Mutating a minibinder against a polymerase beta nucleotidyltransferase domain-containing protein

The target is a bacterial polymerase beta nucleotidyltransferase domain-containing protein.

Target sequence: MNYIADKIKHELGKRNIPVLKLILFGSRARGDERADSDWDILAVTGRTVEWKEKREIWFELSSALSEQGLSVDIMIKSDEEFSRDSSDKGKVSYYSCKEGVML

Starting binder sequence: MRRSRRRRRRRMRFRRAFKGIFLELLRFIAELREENGEDNEELDILEEILFRAYEFVWERFYYYWKNGKFEKLV

The predicted pose of the binder on its target:
């Protein structure tokens, strides 16, 4: 199990947020990444997460992973938001569906 | 160097810088809360604006970072 995925599941689990999917997308999912490429991850959750919770989670994960030399961009969407956004080419959900790899 | 490659490198540098700036701004607000109290309406508003801007940039600009053009928005 990937350290990044474990860390994300741990932080969301502490807050009783069900993780339905963790989707890696972007260059690392396509296999054309450079060594300095970001890890682009979308977490699809079983409940709506308010912006204050999202900010707290984002801040803790970004800080902790940065200390390990990992540049990770994490977006959190509820299952409802993910479904709504999946057909919108202007949204991250569309790209995660198109090229994503389940973690 | 070709113009398209130079523009792509500039876009990628901007993306990294943008994330770094927002991270530092959020850290600065956390320091202000320590000095001025955790419950501060103006800091709440500022944090929400900053976080929403980060989400917008990450979400809507992803196509731009990758392709150098914006996708049509509805």
């Amino acid at each position: 199990m990937n350290y990044i995925a474990d860390k994300i599941k741990h932080e969301l689990g502490k807050r009783n947020i069900p993780v339905l999917k963790l989707i890696l997308f972007g260059s690392r999912a396509r296999g054309d990444e450079r060594a300095d490429s970001d890890w682009d991850i979308l977490a699809v959750t079983g409940r709506t997460v308010e912006w204050k919770e999202k900010r707290e989670i984002w801040f803790e994960l970004s800080s902790a992973l940065s200390e390990q030399g990992l540049s990770v961009d994490i977006m959190i969407k509820s299952d409802e938001e993910f479904s709504r956004d999946s057909s919108d080419k202007g949204k991250v959900s569309y790209y995660s569906c198109k090229e994503g790899v389940m973690l | 160097m070709r113009r398209s490659r130079r523009r792509r490198r500039r876009r990628m540098r901007f993306r990294r810088a943008f994330k770094g700036i927002f991270l530092e701004l959020l850290r600065f607000i956390a320091e202000l809360r320590e000095e001025n109290g955790e419950d501060n309406e103006e800091l709440d508003i500022l944090e929400e604006i900053l976080f929403r801007a980060y989400e917008f940039v990450w979400e809507r600009f992803y196509y731009y970072w990758k392709n150098g053009k914006f996708e049509k928005l509805v």

All structures and outcomes here are computed predictions about the interface, and none has been checked by experiment.

Trial 1. The mutation Glu48→Arg reverses a charge on the binder's second helix, where the glutamate rests against target Trp51. The prediction is essentially unchanged, and the starting design remains the current lead. Arginine lies against the same ring, which suggests that this contact cares little about the sign of the charge.

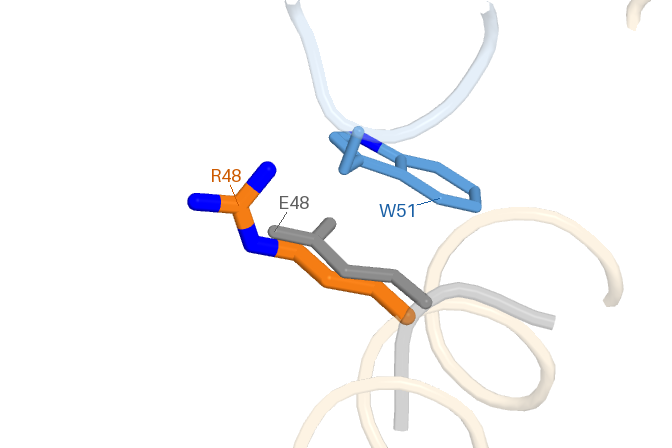
Glu48→Arg beside target Trp51, with the old side chain in gray, the new one in orange and the target in blue. Only one of the repeated predictions is pictured each time, with dashes for its possible hydrogen bonds; the text follows the consensus of the predictions, so the two can differ.

Trial 2. Leu26→Phe in helix 1 comes together with Glu55→Val in helix 2. The leucine touches target Arg55, Trp58 and Phe59, while the glutamate forms a salt bridge with target Lys54 and leans on target Met75. The result is a large predicted gain, and both mutations enter the current lead. Phe26 keeps the leucine's partners, Val55 meets target Trp51 and Met75, and binder Phe51 and Arg52 now reach target Trp51 too. Fuller nonpolar packing is a plausible reason, though neither mutation can be credited alone.

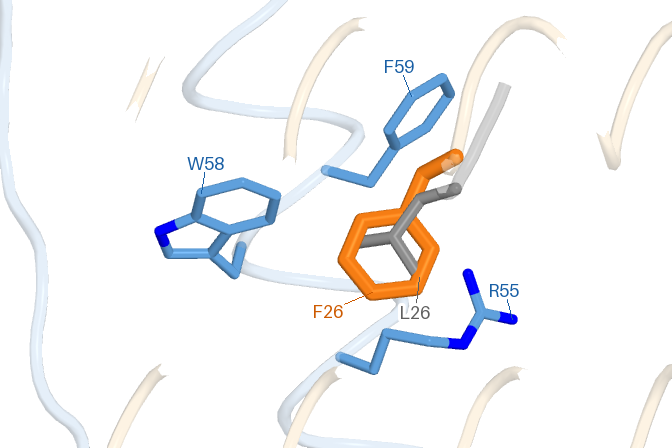
Leu26→Phe with target Arg55, Trp58 and Phe59.

Trial 3. Lys66→Arg alters a residue late in helix 2 that sits near the like charge of target Arg30. A predicted gain follows, so the arginine is carried forward. It is still close to Arg30, but now packs against that residue and target Tyr95 and makes a salt bridge with target Glu99. Its longer reach and flat guanidinium group probably let it pack and pair charges at once.

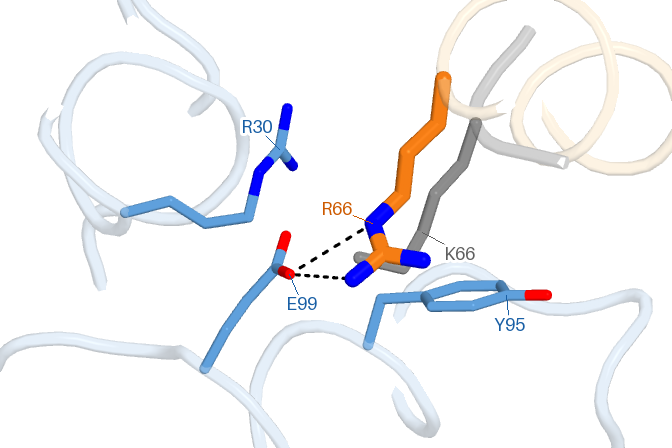
Lys66→Arg with target Arg30, Tyr95 and Glu99.

Trial 4. Phe26→Tyr adds a hydroxyl to the helix 1 ring that lies against target Arg55, Trp58 and Phe59. This brings a large predicted loss. Tyrosine touches the same residues, although polar links elsewhere disappear, including the salt bridge from binder Arg15 to target Asp73. The hydroxyl may be costly to bury here, or it may nudge the helix out of its favored position.

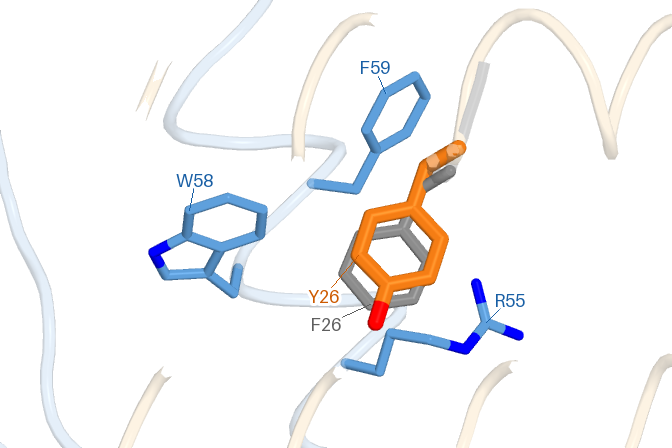
Phe26→Tyr among target Arg55, Trp58 and Phe59.

Trial 5. In helix 2, Phe51→Leu replaces a ring nestled among target Trp51, Lys54, Arg55 and Trp58. The predicted loss is large, and phenylalanine stays. Leucine has the same neighbors, so no missing partner explains the result. A broad aromatic side chain presumably fills the space between the tryptophans more completely than a smaller, branched one.

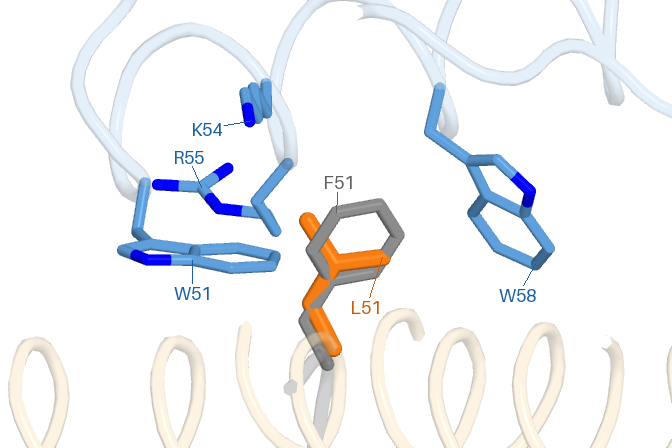
Phe51→Leu with target Trp51, Lys54, Arg55 and Trp58.

Trial 6. Ala30→Asp puts a negative charge at a helix 1 position that has no stable contact with the target. The design comes out about level with the current lead, and the mutation is not kept. Aspartate forms a salt bridge with target Arg55, while binder Glu47 stops packing against that arginine. The new ion pair may simply trade one interaction for another.

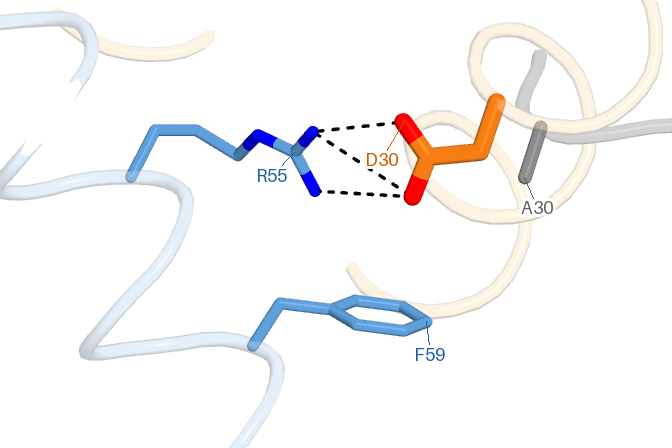
Ala30→Asp near target Arg55 and Phe59.

Trial 7. Arg16→Ala trims a helix 1 side chain that only grazes target Asp36 and Asp38. There is no appreciable predicted change, and the current lead stands. Alanine makes no lasting contact, so the arginine's loose association with this acidic loop seems to contribute little in this design.

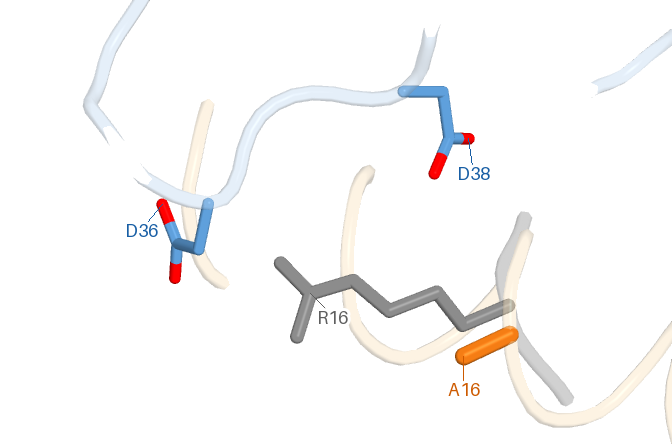
Arg16→Ala near target Asp36 and Asp38.

Trial 8. Tyr54→His changes a helix 2 residue that rests on target Trp58 and hydrogen-bonds to target Asp73. A large predicted loss results. Histidine still touches the tryptophan and now hydrogen-bonds to it, but the link to Asp73 is gone, and binder Arg52 leaves target Trp51. The smaller, more polar ring probably covers this surface less well, and the missing bond may add to the cost.

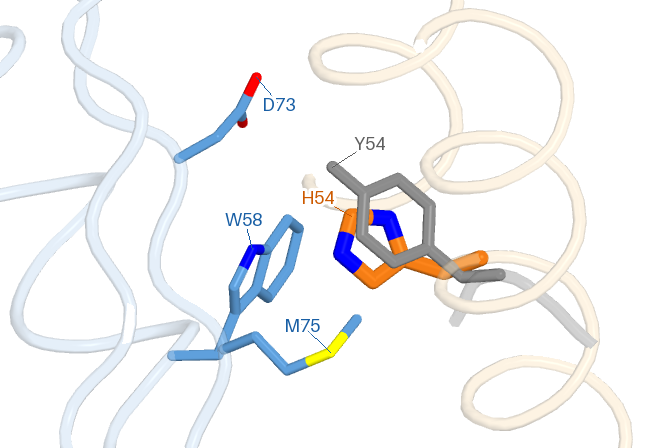
Tyr54→His with target Trp58, Asp73 and Met75.

Trial 9. Tyr62→Thr removes a helix 2 ring that contacts target Phe25, Gly26 and Tyr95 and hydrogen-bonds to target Glu99. The outcome is a predicted loss. Threonine holds none of these contacts. Although it also carries a hydroxyl, it is likely too short to span the gap to this aromatic patch.

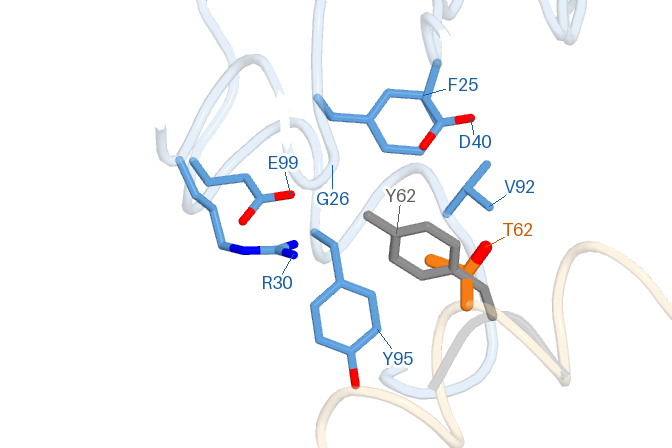
Tyr62→Thr with nearby target residues, including Phe25, Gly26, Tyr95 and Glu99.

Trial 10. Phe26→Trp in helix 1 is paired with Glu47→Lys in helix 2. Phe26 sits against target Arg55, Trp58 and Phe59, and Glu47 both packs and forms a salt bridge with that same arginine. Together they produce a large predicted loss. Trp26 keeps the other partners but misses target Trp58, and Lys47 places a positive charge beside target Arg55. An oversized ring and charge repulsion are both plausible causes, and this trial cannot separate them.

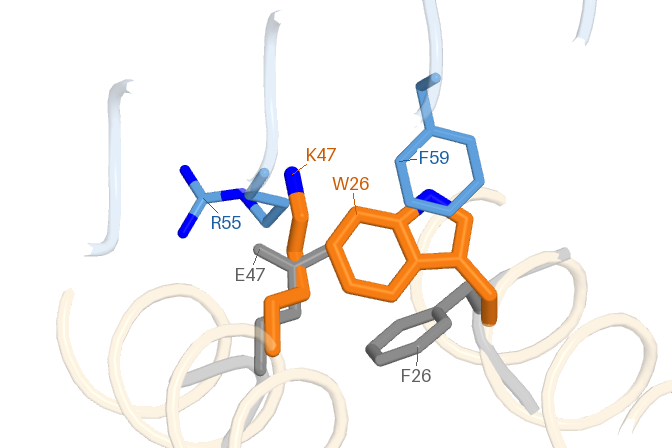
Phe26→Trp and Glu47→Lys with target Arg55 and Phe59, the earlier binder superimposed on the new pose.

Trial 11. The mutations are Lys19→Gly in helix 1 and Glu59→Ala in helix 2. On the target, the lysine touches Trp58, hydrogen-bonds to Ser62 and the Val72 backbone, and pairs with Asp73. The glutamate pairs with target Lys77, lies against target Lys91 and Val92, and hydrogen-bonds to the latter's backbone. The design suffers a large predicted loss. Gly19 has no stable contact, Ala59 only brushes target Gly90 and Val92, and the binder shifts its position. Losing either polar anchor could be responsible, and glycine may also weaken the helix.

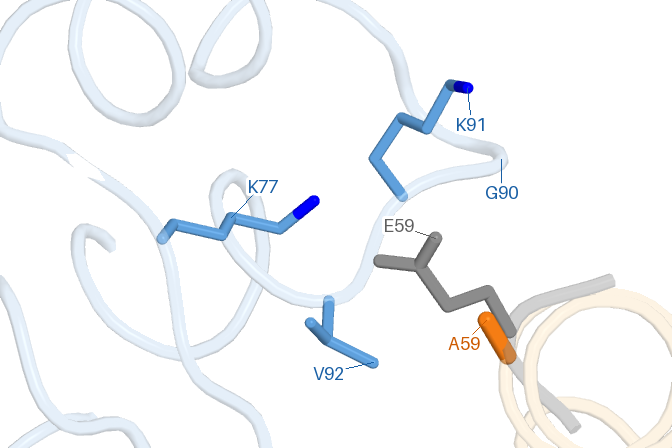
Glu59→Ala with target Lys77, Gly90, Lys91 and Val92.

Trial 12. Arg60→Asn affects a helix 2 residue that has no persistent target contact in the current lead. It gives a predicted loss. Asparagine gains a hydrogen bond to target Lys91, but binder Lys19 loses its salt bridge with target Asp73, and binder Glu59 comes near the like charge of target Asp85. The local contact does not explain the result; these wider changes, or asparagine's low helix propensity, might.

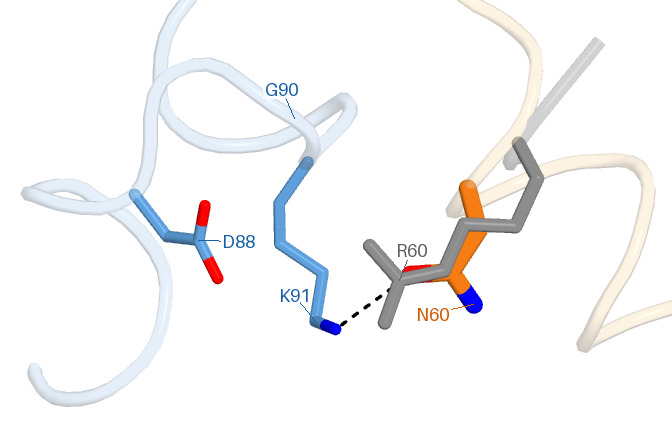
Arg60→Asn near target Asp88, Gly90 and Lys91.

Trial 13. Leu23→Val shortens a helix 1 side chain that touches target Trp58, Phe59 and Ser62. The prediction hardly moves, and the current lead keeps its leucine. Valine reaches only the tryptophan, suggesting that a modest nonpolar contact with that ring is enough at this position.

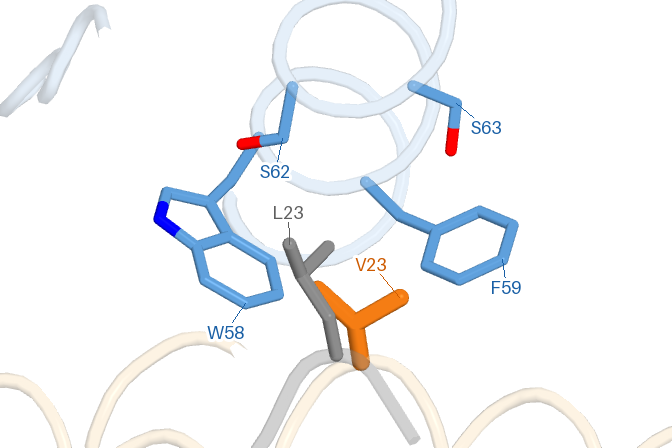
Leu23→Val with target Trp58, Phe59, Ser62 and Ser63.

Trial 14. Arg52→Ala and Glu59→Met both fall in helix 2. Arg52 leans on target Trp51, while Glu59 holds its salt bridge to target Lys77 and its contacts with target Lys91 and Val92. The pair yields a large predicted loss. Ala52 scarcely reaches the tryptophan, and Met59 packs against target Met75 and Val92 without the glutamate's polar bonds. Binder Val55 loses target Met75, and binder Trp58 loses target Phe25 and Val92. Methionine may be crowding its neighbors, although the shortened residue 52 could matter as well.

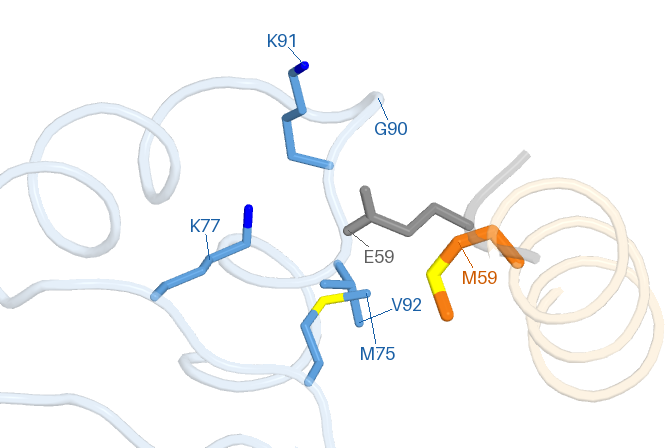
Glu59→Met with target Met75, Lys77, Gly90, Lys91 and Val92.

Trial 15. Glu34→Ala removes a charge from a helix 1 position that makes no regular contact with the target. This is a predicted gain, and the mutation joins the current lead. Alanine makes no such contact either. Elsewhere, binder Arg16 gains a hydrogen bond to target Ser71, while binder Lys19 and Tyr54 lose their polar links to target Asp73, which therefore appear dispensable. The contacts offer no clear explanation, but alanine may stabilize the helix.

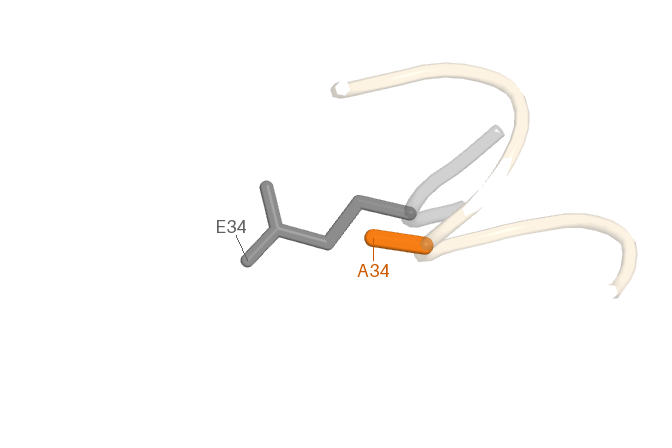
Glu34→Ala, with no target residue near enough to be shown.

Trial 16. Arg52→Tyr and Tyr62→Leu are made together in helix 2. The arginine touches target Trp51, and the original tyrosine covers target Phe25, Gly26 and Tyr95. A large predicted loss leaves the current lead in place. Tyr52 still meets the tryptophan, whereas Leu62 has no lasting partner. The vacated patch recalls Thr62 in trial 9 and is a likely contributor, but a cost from Tyr52 cannot be excluded.

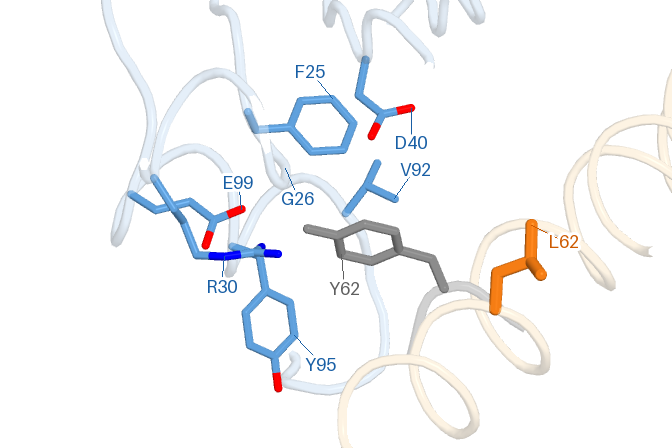
Tyr62→Leu with nearby target residues, including Phe25, Gly26 and Tyr95.

Trial 17. Met12→Glu introduces an acid in helix 1, where methionine lies against target Asp36. The prediction shows a loss. Glutamate now sits close to that aspartate's negative charge, and binder Arg16 loses its bond to target Ser71. Repulsion from the acidic loop is the likely reason.

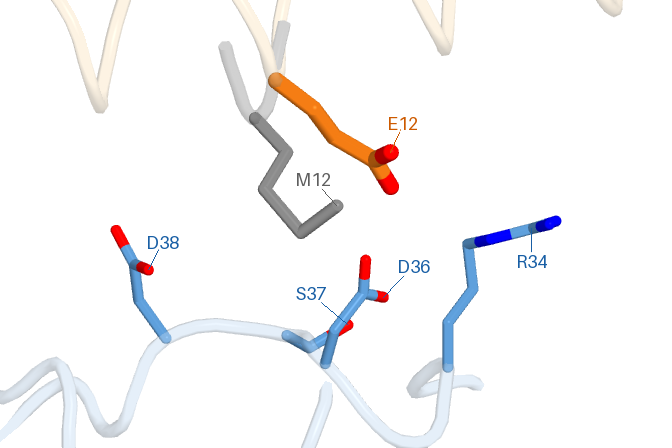
Met12→Glu with target Arg34, Asp36, Ser37 and Asp38.

Trial 18. Met12→Glu in helix 1 is now combined with Glu47→Asp in helix 2. In the current lead, Met12 touches target Asp36, and Glu47 packs and pairs with target Arg55. The combination registers a predicted loss. Asp47 preserves both interactions with the arginine, and Glu12 finds a salt bridge with target Arg34 but stays near Asp36. Since Met12→Glu alone also gives a loss, it probably accounts for this one.

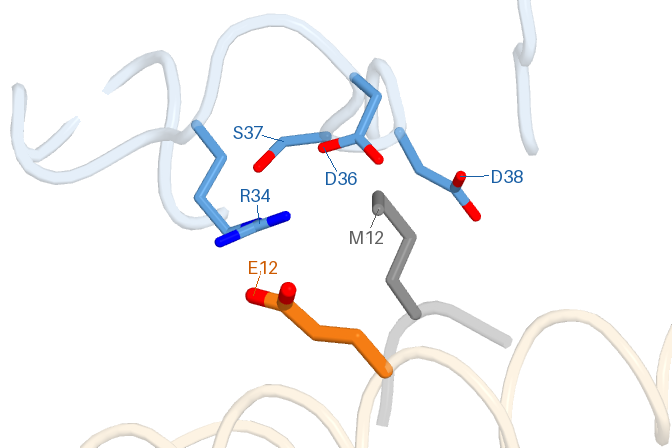
Met12→Glu in the double mutant, beside target Arg34, Asp36, Ser37 and Asp38.

The best design overall comes from trial 15. It carries Leu26→Phe, Glu34→Ala, Glu55→Val and Lys66→Arg, and shows a large predicted gain over the start, with a confidently modelled interface.

Final binder sequence: MRRSRRRRRRRMRFRRAFKGIFLELFRFIAELRAENGEDNEELDILEEILFRAYVFVWERFYYYWRNGKFEKLV

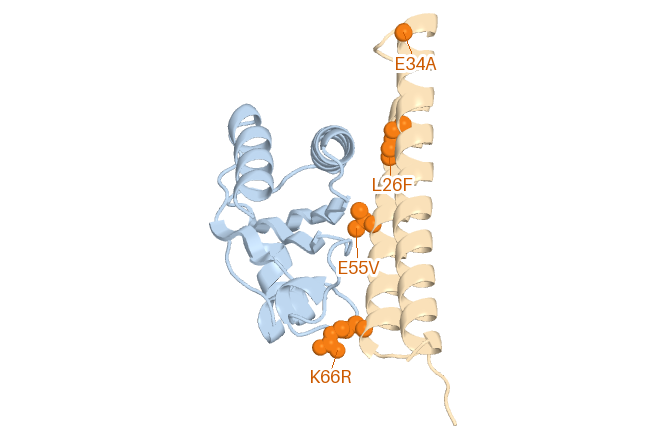
The final complex, with the target in pale blue, the binder in pale orange and the side chains that differ from the start as orange spheres.

The predictions favor a binder that covers the target helix bearing Trp51, Arg55, Trp58 and Phe59 with well-fitted aromatic rings. On the binder, that means phenylalanine over tyrosine at 26, phenylalanine over leucine at 51, and tyrosine over histidine at 54. Valine at 55 is favored in company with Phe26, and position 23 accepts leucine or valine. Farther along, binder Tyr62 reaches target Phe25 and Tyr95 where shorter side chains do not. Binder Trp58 also makes broad contact, though it is never mutated.

Around this core, the predictions favor arginine at binder position 66, opposite target Glu99. They also support keeping binder Lys19, an acid at 47 facing target Arg55, and binder Glu59 facing target Lys77, though that evidence comes only from paired mutations. Away from the contact surface, alanine is preferred to glutamate at binder position 34. The changes to avoid in the binder are an acid at 12 beside target Asp36, asparagine at 60, and smaller or more polar replacements for the core rings. An added salt bridge or hydrogen bond at the rim does not by itself ensure better predicted binding.